The target is the death-on-curing protein from Pseudomonadota, the toxin of a bacterial toxin–antitoxin pair. The site consists of two helical stretches, the loop between them and a serine from a separate loop. The binder is an antibody Fv, made of the variable domains of a heavy chain (HC) and a light chain (LC).

Target sequence: MSSWRWIRADLVYAVHEIQLARHGGLDGIRDKNAVESALARPEQLDAYGNPKPDTADLAAAYAYGFARNHGFSDGNKRTAWVIARVFLADNGLSLQFSEIDAIHTMESVANGSLEEKQLADWFRQRIV

Starting design: VH: QVQLQESGPGLVKPSETLSLTCTVSGFSVSAAEWHWVRQAPGKGLEWLGVIYHDGGTDYNTPFTSRLTISVDTSKNQFSLKLSSVTAADTAVYYCARESTSSLVHWGQGTLVTVSS VL: EIVLTQSPDFQSVTPKEKVTITCRASQSVSSFVHWYQQKPDQSPKLLIKHATFLNSGIPSRFSGSGSGTDFTLTINSLEAEDAATYYCQQSKDNPYTFGQGTKLEIK

Backbone model:
């Protein structure tokens, strides 16, 4: 049985608030069910996924879900990135990345040119 | 620093239209979602409705036929109109700013009395 | 419409005591519950957002817990300025709804 430390809902909203304060954008939750679905998907993947997901798969599920579900009016990409990093850190993992590479990767996720599995491989190559 | 201030007549005759304006400072009215909430004397809080940054609105069920919420971006204001008022509409009216579904900033409130 | 029921309606409390106020929703609201403090002749002031997150500038003696249908606001060491009416509010669905309020007085 997996004992991962999962992302809590209140953390997602706090992270989003910080991203808007730093970078601007439209405030608001466009789709509350989309936010909840993005939170739930990594736990569902861990419970029912075949093959069993690793931490890179779970981080990618968080980042992809928040970046693609458009649950917030703005700040979805930045929130997605931070949530995935917090998941890895809470579970004792470090990520080596360049900021420029991370920005381009998350832009590719948001515009649909990078799929969730490819994002998982991107994380897997950078977890140390 | 975000500040909200309600303005409008404090006395409205029955059957007429209650009209209030909320002036927003320190924040663009276009960048958030804005609410009206009221409180009858000695009573609890009652949500009236919201206007979204795209101009869409949603109103509490008892008010759908009487309530209009609108935005004036040139004045950085949003407004409430409540038609066909009765004594039951006597209340303190608050405007409020939503941030991630919580009502984070409130105006000071303005008492509107409906009386002959 | 989601009904929020607070308990108690009224409480008279000695300073420095712990105060607990509950809020129960008629259906699940996930973590979309917020707590407000309202003093006489003042507008409501946001204390806790999303059930558990302390709003900026709010003293740490305030805390919130719960999810789904059952929520709690706690004041760990009551101070005289905490005499007020407290409201929970759900934002899961429109219309947004408030609990009926809990009035705290100081003995």
């Amino acid at each position: 049985m997996s004992s991962w430390r999962w992302i809590r809902a209140d953390l997602v909203y706090a992270v989003h608030e910080i991203q808007l304060a730093r970078h601007g954008g439209l405030d608001g939750i466009r789709d509350k069910n989309a936010v909840e679905s993005a939170l739930a998907r990594p736990e569902q993947l861990d419970a029912y996924g075949n093959p069993k997901p690793d931490t890179a798969d779970l981080a990618a599920a968080y980042a992809y879900g928040f970046a693609r579900n458009h649950g917030f009016s703005d700040g979805n990409k930045r929130t997605a990135w931070v949530i995935a990093r917090v998941f890895l850190a809470d579970n004792g993992l470090s990520l080596q990345f360049s900021e420029i590479d991370a920005i381009h990767t998350m832009e590719s996720v948001a515009n649909g040119s990078l799929e969730e599995k490819q994002l998982a491989d991107w994380f897997r190559q950078r977890i140390v | 620093q975000v500040q909200l201030q309600e303005s409008g007549p404090g006395l409205v005759k029955p059957s007429e239209t209650l009209s209030l304006t909320c002036t927003v400072s320190g924040f663009s009215v276009s960048a958030a979602e804005w609410h009206w909430v009221r409180q009858a004397p000695g009573k609890g809080l009652e949500w009236l409705g919201v206007i979204y940054h795209d101009g869409g609105t949603d109103y509490n069920t008892p008010f759908t036929s009487r309530l209009t919420i609108s935005v004036d971006t040139s004045k950085n204001q949003f407004s409430l109109k409540l038609s066909s008022v009765t004594a039951a509409d006597t209340a303190v009216y608050y405007c409020a700013r939503e941030s991630t579904s919580s009502l984070v900033h409130w105006g000071q409130g303005t008492l509107v009395t409906v009386s002959s | 419409e989601i009904v929020l029921t607070q308990s108690p309606d009224f409480q008279s409390v000695t300073p420095k005591e712990k105060v607990t106020i509950t809020c129960r929703a008629s259906q699940s609201v996930s973590s979309f519950v917020h707590w407000y403090q309202q003093k006489p002749d003042q507008s409501p002031k946001l204390l806790i957002k999303h059930a558990t997150f302390l709003n900026s500038g709010i003293p740490s003696r305030f805390s919130g817990s719960g999810s789904g249908t059952d929520f709690t606001l706690t004041i760990n060491s009551l101070e005289a300025e905490d005499a007020a009416t407290y409201y929970c509010q759900q934002s899961k669905d429109n219309p947004y709804t408030f609990g009926q309020g809990t009035k705290l007085e100081i003995k």

Binder residues carry the prefix HC or LC, and target residues carry none. Numbering runs sequentially along each chain and follows no antibody scheme. All structures and changes in binding described here are predictions, not measurements.

One helical stretch of the target presents D10, Y13, A14, H16 and E17, and the other presents K32, N33 and E36. In the starting design, the light chain faces these helices, while the heavy chain meets the loop at L26, D27 and I29. Each variant makes one substitution in the working design, meaning the best design so far, and is compared with it.

## Variant 1: LC F32→G

LC F32, in CDR-L1, rests against Y13, K32 and E36, spanning both helices. With LC F32→G, the binder's predicted hold on the target loosens sharply.

No reliable bound structure emerges, so the new contacts are unknown. Glycine removes the whole side chain, which probably leaves a gap where the ring joins the two helical surfaces. The working design keeps phenylalanine.

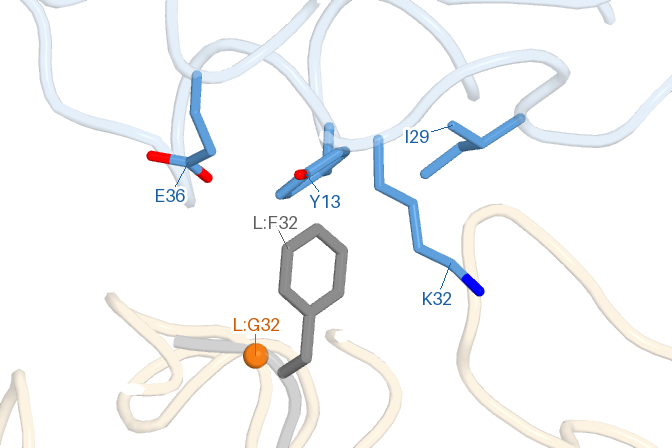
LC F32→G, with the old side chain in gray, the new residue in orange and target residues Y13, I29, K32 and E36 in blue. In every panel, a dashed line is a polar contact in that particular model; only those that persist from model to model count as bonds in the text.

## Variant 2: HC S99→G

HC S99, in CDR-H3, forms a hydrogen bond with D27. Checked computationally, HC S99→G looks like a downgrade.

The binder's placement is too uncertain to read contacts from. Glycine has no hydroxyl to offer the aspartate and also makes a loop more flexible, and either effect could account for the loss. Serine stays.

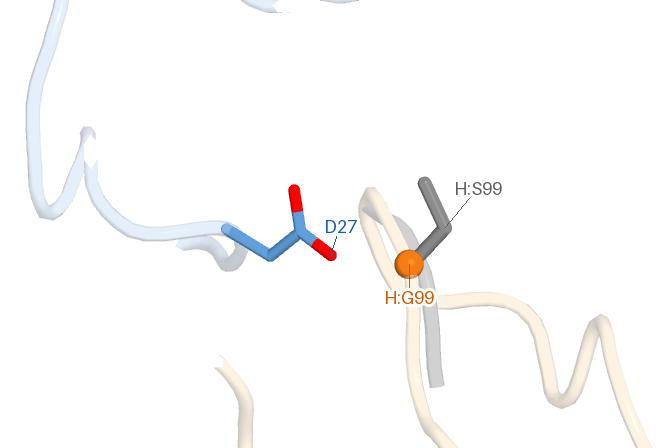
HC S99→G beside target residue D27.

## Variant 3: LC F53→T

LC F53, in CDR-L2, lies against the small side chain of A14. The LC F53→T variant's predicted affinity probably stays level with that of the working design.

Threonine gives up the A14 contact and only grazes D10. That this costs so little suggests the large ring contributes little net binding here. The substitution is not carried forward.

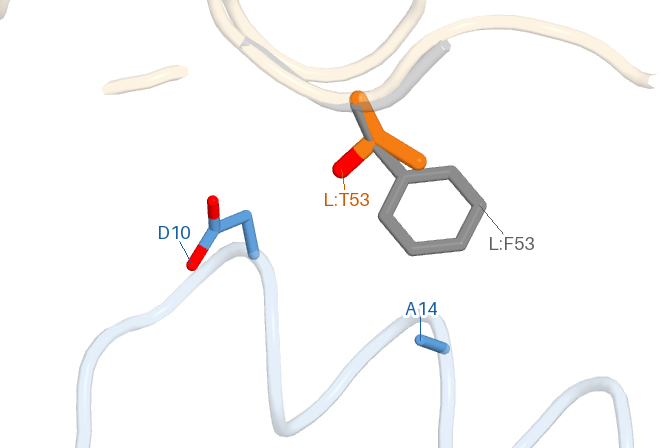
LC F53→T beside target residues D10 and A14.

## Variant 4: LC S91→D

LC S91, in CDR-L3, uses its backbone to hydrogen-bond with K32. With LC S91→D, the modelled grip on the target weakens.

There is no dependable structure to explain why. An acid near a target lysine may seem attractive, but a backbone contact does not mean that the side chain points toward the lysine. The carboxylate may instead be partly buried without a partner. Serine is retained.

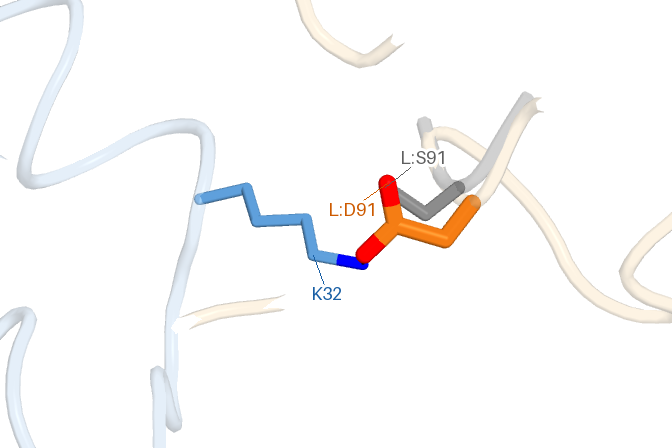
LC S91→D beside target residue K32.

## Variant 5: LC F53→L

This substitution replaces the ring of LC F53, which touches A14, with a branched aliphatic side chain. In the calculation, LC F53→L looks like an upgrade.

Leucine also sits against A14, so the contacts alone do not explain the gain. It may fit the helix surface more comfortably than a flat ring, while keeping the nonpolar reach that threonine lacks. LC L53 enters the working design.

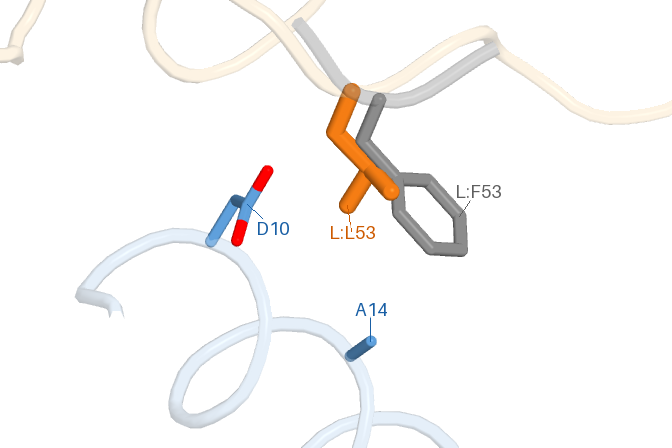
LC F53→L beside target residues D10 and A14.

## Variant 6: LC K92→F

LC K92, in CDR-L3, makes a hydrogen bond to N33 and a salt bridge with E36. The LC K92→F variant's computed affinity probably sinks below that of the working design.

Phenylalanine makes neither interaction and merely brushes K32. Nearby, LC F32 loses its contact with E36, and LC Y96 loses its hydrogen bond to K32. A nonpolar ring seems to suit this polar patch poorly and to unsettle its neighbors. Lysine stays.

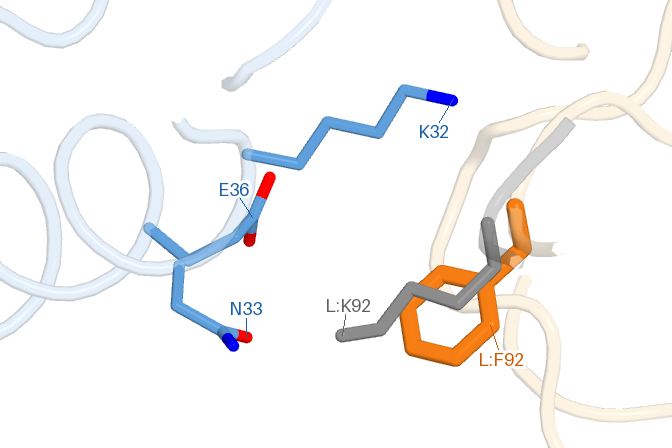
LC K92→F beside target residues K32, N33 and E36.

## Variant 7: HC S99→T

Threonine adds a methyl group next to the hydroxyl of HC S99, the serine bonded to D27. With HC S99→T, the binder's hold is predicted to loosen.

The hydrogen bond disappears, leaving only glancing contact with E17 and D27, although LC F32 gains a contact with I29. The extra methyl probably keeps the hydroxyl from lining up with the aspartate. The working design is unchanged.

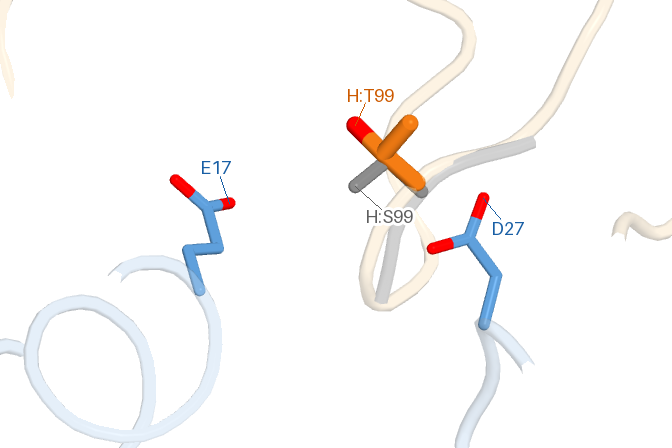
HC S99→T beside target residues E17 and D27.

## Variant 8: LC S30→T

The same exchange now falls on LC S30, a CDR-L1 residue that hydrogen-bonds to E36. When modelled, LC S30→T looks like a wash.

Threonine preserves the bond and also leans against E36, to no evident benefit. This position apparently has room for a methyl group, so how conservative a substitution is depends on its surroundings. Serine remains in the working design.

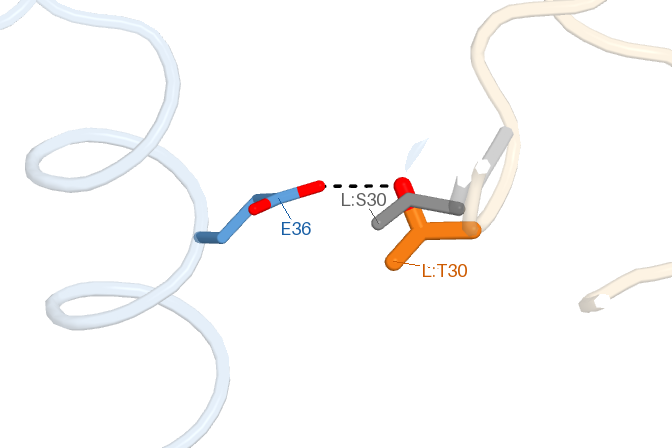
LC S30→T beside target residue E36.

## Variant 9: HC T100→M

HC T100, in CDR-H3, touches I29 and bonds to D27 through its own backbone. The HC T100→M variant's predicted affinity probably rises above that of the working design.

Methionine keeps both interactions and extends to Y13, H16 and E17. Its long, flexible side chain likely fills space between the target's loop and helix that threonine cannot reach. Even polar residues offer rings and methylene groups for such packing. HC M100 is carried forward.

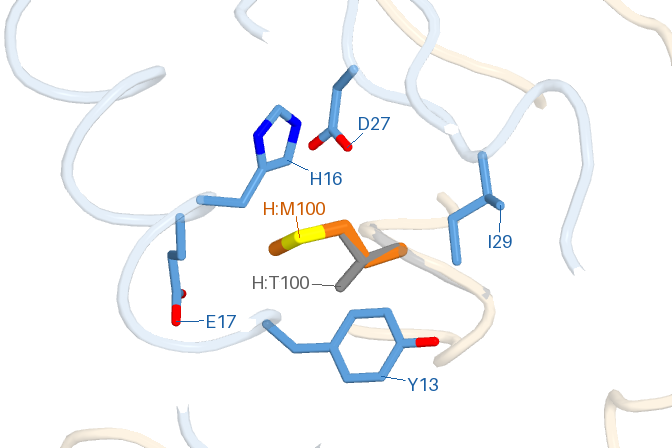
HC T100→M among target residues Y13, H16, E17, D27 and I29.

## Variant 10: HC S99→N

Here an amide replaces the hydroxyl that HC S99 offers to D27. With HC S99→N, the computed hold on the target becomes far weaker.

Asparagine still hydrogen-bonds to D27 and presses against it too, so the contacts do not account for the drop. Taken with glycine and threonine, the result suggests that this position needs both a hydrogen bond donor and a very small size. The larger amide may bond only at the cost of strain. Serine is kept.

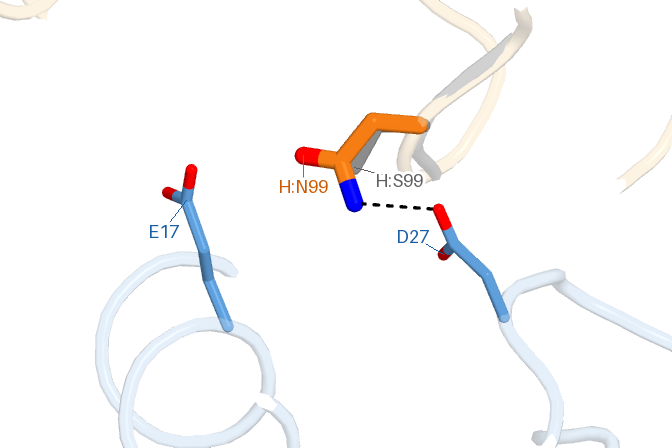
HC S99→N beside target residues E17 and D27.

## Variant 11: HC H53→Y

In the working design, HC H53 of CDR-H2 lies against L26 and hydrogen-bonds to the backbone of D27. By computation, HC H53→Y looks like a step down.

Tyrosine keeps the L26 contact but loses the bond. The backbone-to-backbone bond between HC A31 and D27 also goes, as does the contact of HC M100 with Y13, while LC L53 gains one with D10. The bulkier ring plausibly disturbs the way the heavy chain meets the target loop. Histidine stays.

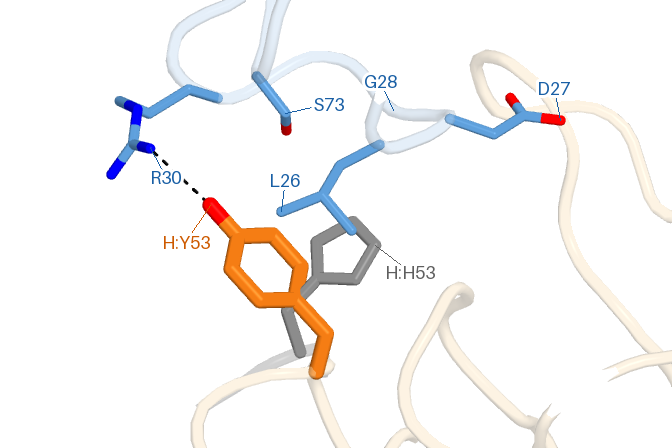
HC H53→Y among target residues L26, D27, G28, R30 and S73.

## Variant 12: HC H53→K

A flexible, positively charged residue now replaces HC H53 beside L26 and the D27 backbone. The HC H53→K variant's affinity is expected to stay about level with that of the working design.

Lysine keeps both of histidine's interactions. Elsewhere, HC M100 trades contacts with Y13 and E17 for D27 and G28, LC L53 reaches D10, and HC A31 loses its bond to D27. Since tyrosine and lysine both cost that HC A31 bond, the difference between them may lie in the bond from HC position 53 itself. Lysine is not adopted.

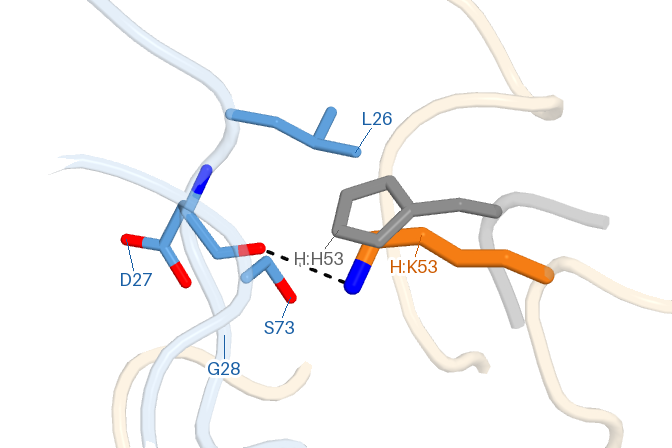
HC H53→K among target residues L26, D27, G28 and S73.

## Variant 13: LC K92→Y

LC K92, the partner of N33 and E36, is exchanged for a ring bearing a hydroxyl. In the model, LC K92→Y looks like a downgrade.

Like phenylalanine, tyrosine loses both partners and only skims K32. HC H53 also shifts its hydrogen bond from the D27 backbone to S73. The two aromatic variants together suggest that lysine's charge and flexible reach matter here. The working design retains lysine.

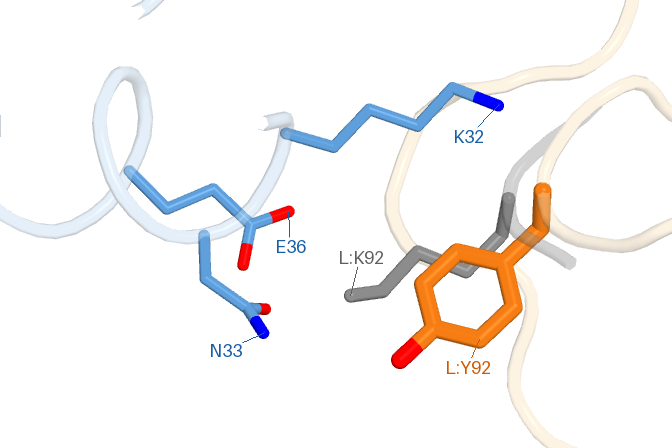
LC K92→Y beside target residues K32, N33 and E36.

## Variant 14: HC E33→Y

HC E33, in CDR-H1, makes only marginal contact with D27 and G28. With HC E33→Y, the binder's predicted hold tightens greatly.

Tyrosine settles against G28, whose lack of a side chain lets a ring approach the backbone closely. The substitution also removes a negative charge near D27. Better packing and relief of repulsion may both contribute, and this variant cannot separate them. HC Y33 joins the working design.

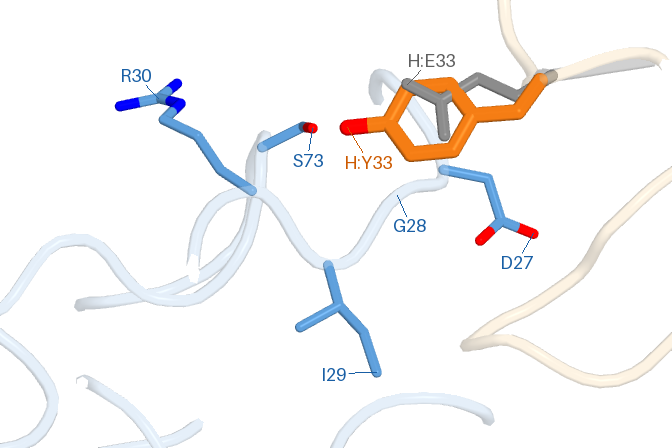
HC E33→Y among target residues D27, G28, I29, R30 and S73.

## Variant 15: LC F32→R

Arginine puts a positive charge where the LC F32 ring meets Y13, K32 and E36. The LC F32→R variant's modelled affinity probably falls far below that of the working design.

Arginine forms a salt bridge with E36, lies along K32 and hydrogen-bonds to that residue's backbone. However, its position no longer contacts Y13, and LC K92 loses its bond to N33. As with glycine, the likely cost is the missing aromatic packing, which the new polar contacts do not appear to repay. Phenylalanine stays.

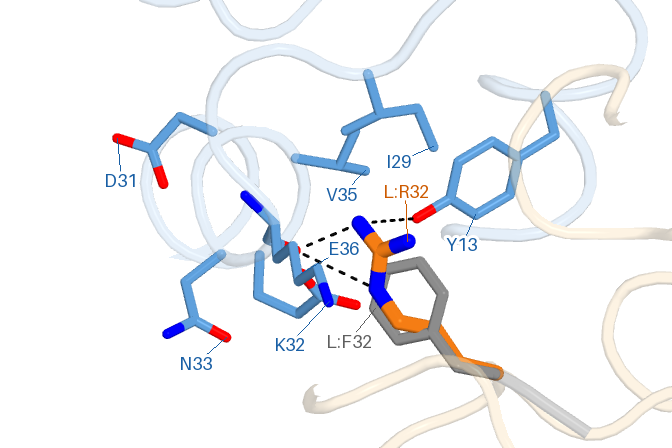
LC F32→R among target residues including Y13, K32, N33 and E36.

## The final design

The best design overall is variant 14, which combines LC F53→L, HC T100→M and HC E33→Y. It is predicted to bind far better than the starting design, and its interface is modelled with confidence.

Final sequence: VH: QVQLQESGPGLVKPSETLSLTCTVSGFSVSAAYWHWVRQAPGKGLEWLGVIYHDGGTDYNTPFTSRLTISVDTSKNQFSLKLSSVTAADTAVYYCARESMSSLVHWGQGTLVTVSS VL: EIVLTQSPDFQSVTPKEKVTITCRASQSVSSFVHWYQQKPDQSPKLLIKHATLLNSGIPSRFSGSGSGTDFTLTINSLEAEDAATYYCQQSKDNPYTFGQGTKLEIK

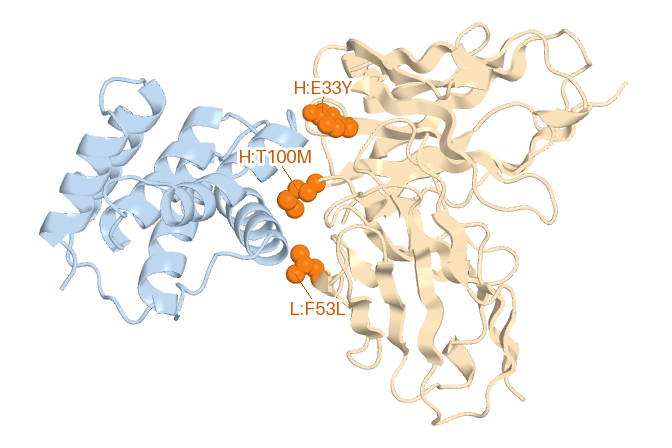
The whole final complex, with the target in pale blue, the binder in pale orange and the side chains that differ from the start as orange spheres.

## What this target wants from a binder

At the target loop, the predictions favor surrounding D27 with polar partners: a salt bridge from HC R97, backbone bonds from HC A31 and HC M100, and a hydrogen bond from the small HC S99. HC position 53 accepts histidine or lysine, both of which touch L26 and bond to the D27 backbone. Around this polar center, the predictions reward packing, with tyrosine at HC 33 against G28 and methionine at HC 100 reaching from I29 to the neighboring helix.

On the helices, they favor phenylalanine at LC 32, leucine at LC 53 against A14, and lysine at LC 92 to engage N33 and E36. Either serine or threonine serves at LC 30.

They argue against glycine or arginine at LC 32, glycine or a larger polar residue at HC 99, aromatic rings at LC 92, tyrosine at HC 53, aspartate at LC 91 and glutamate at HC 33. Across the site, an added hydrogen bond or opposite charge is no guarantee of stronger predicted binding, and the favored side chains appear to match the available space as well as the local chemistry.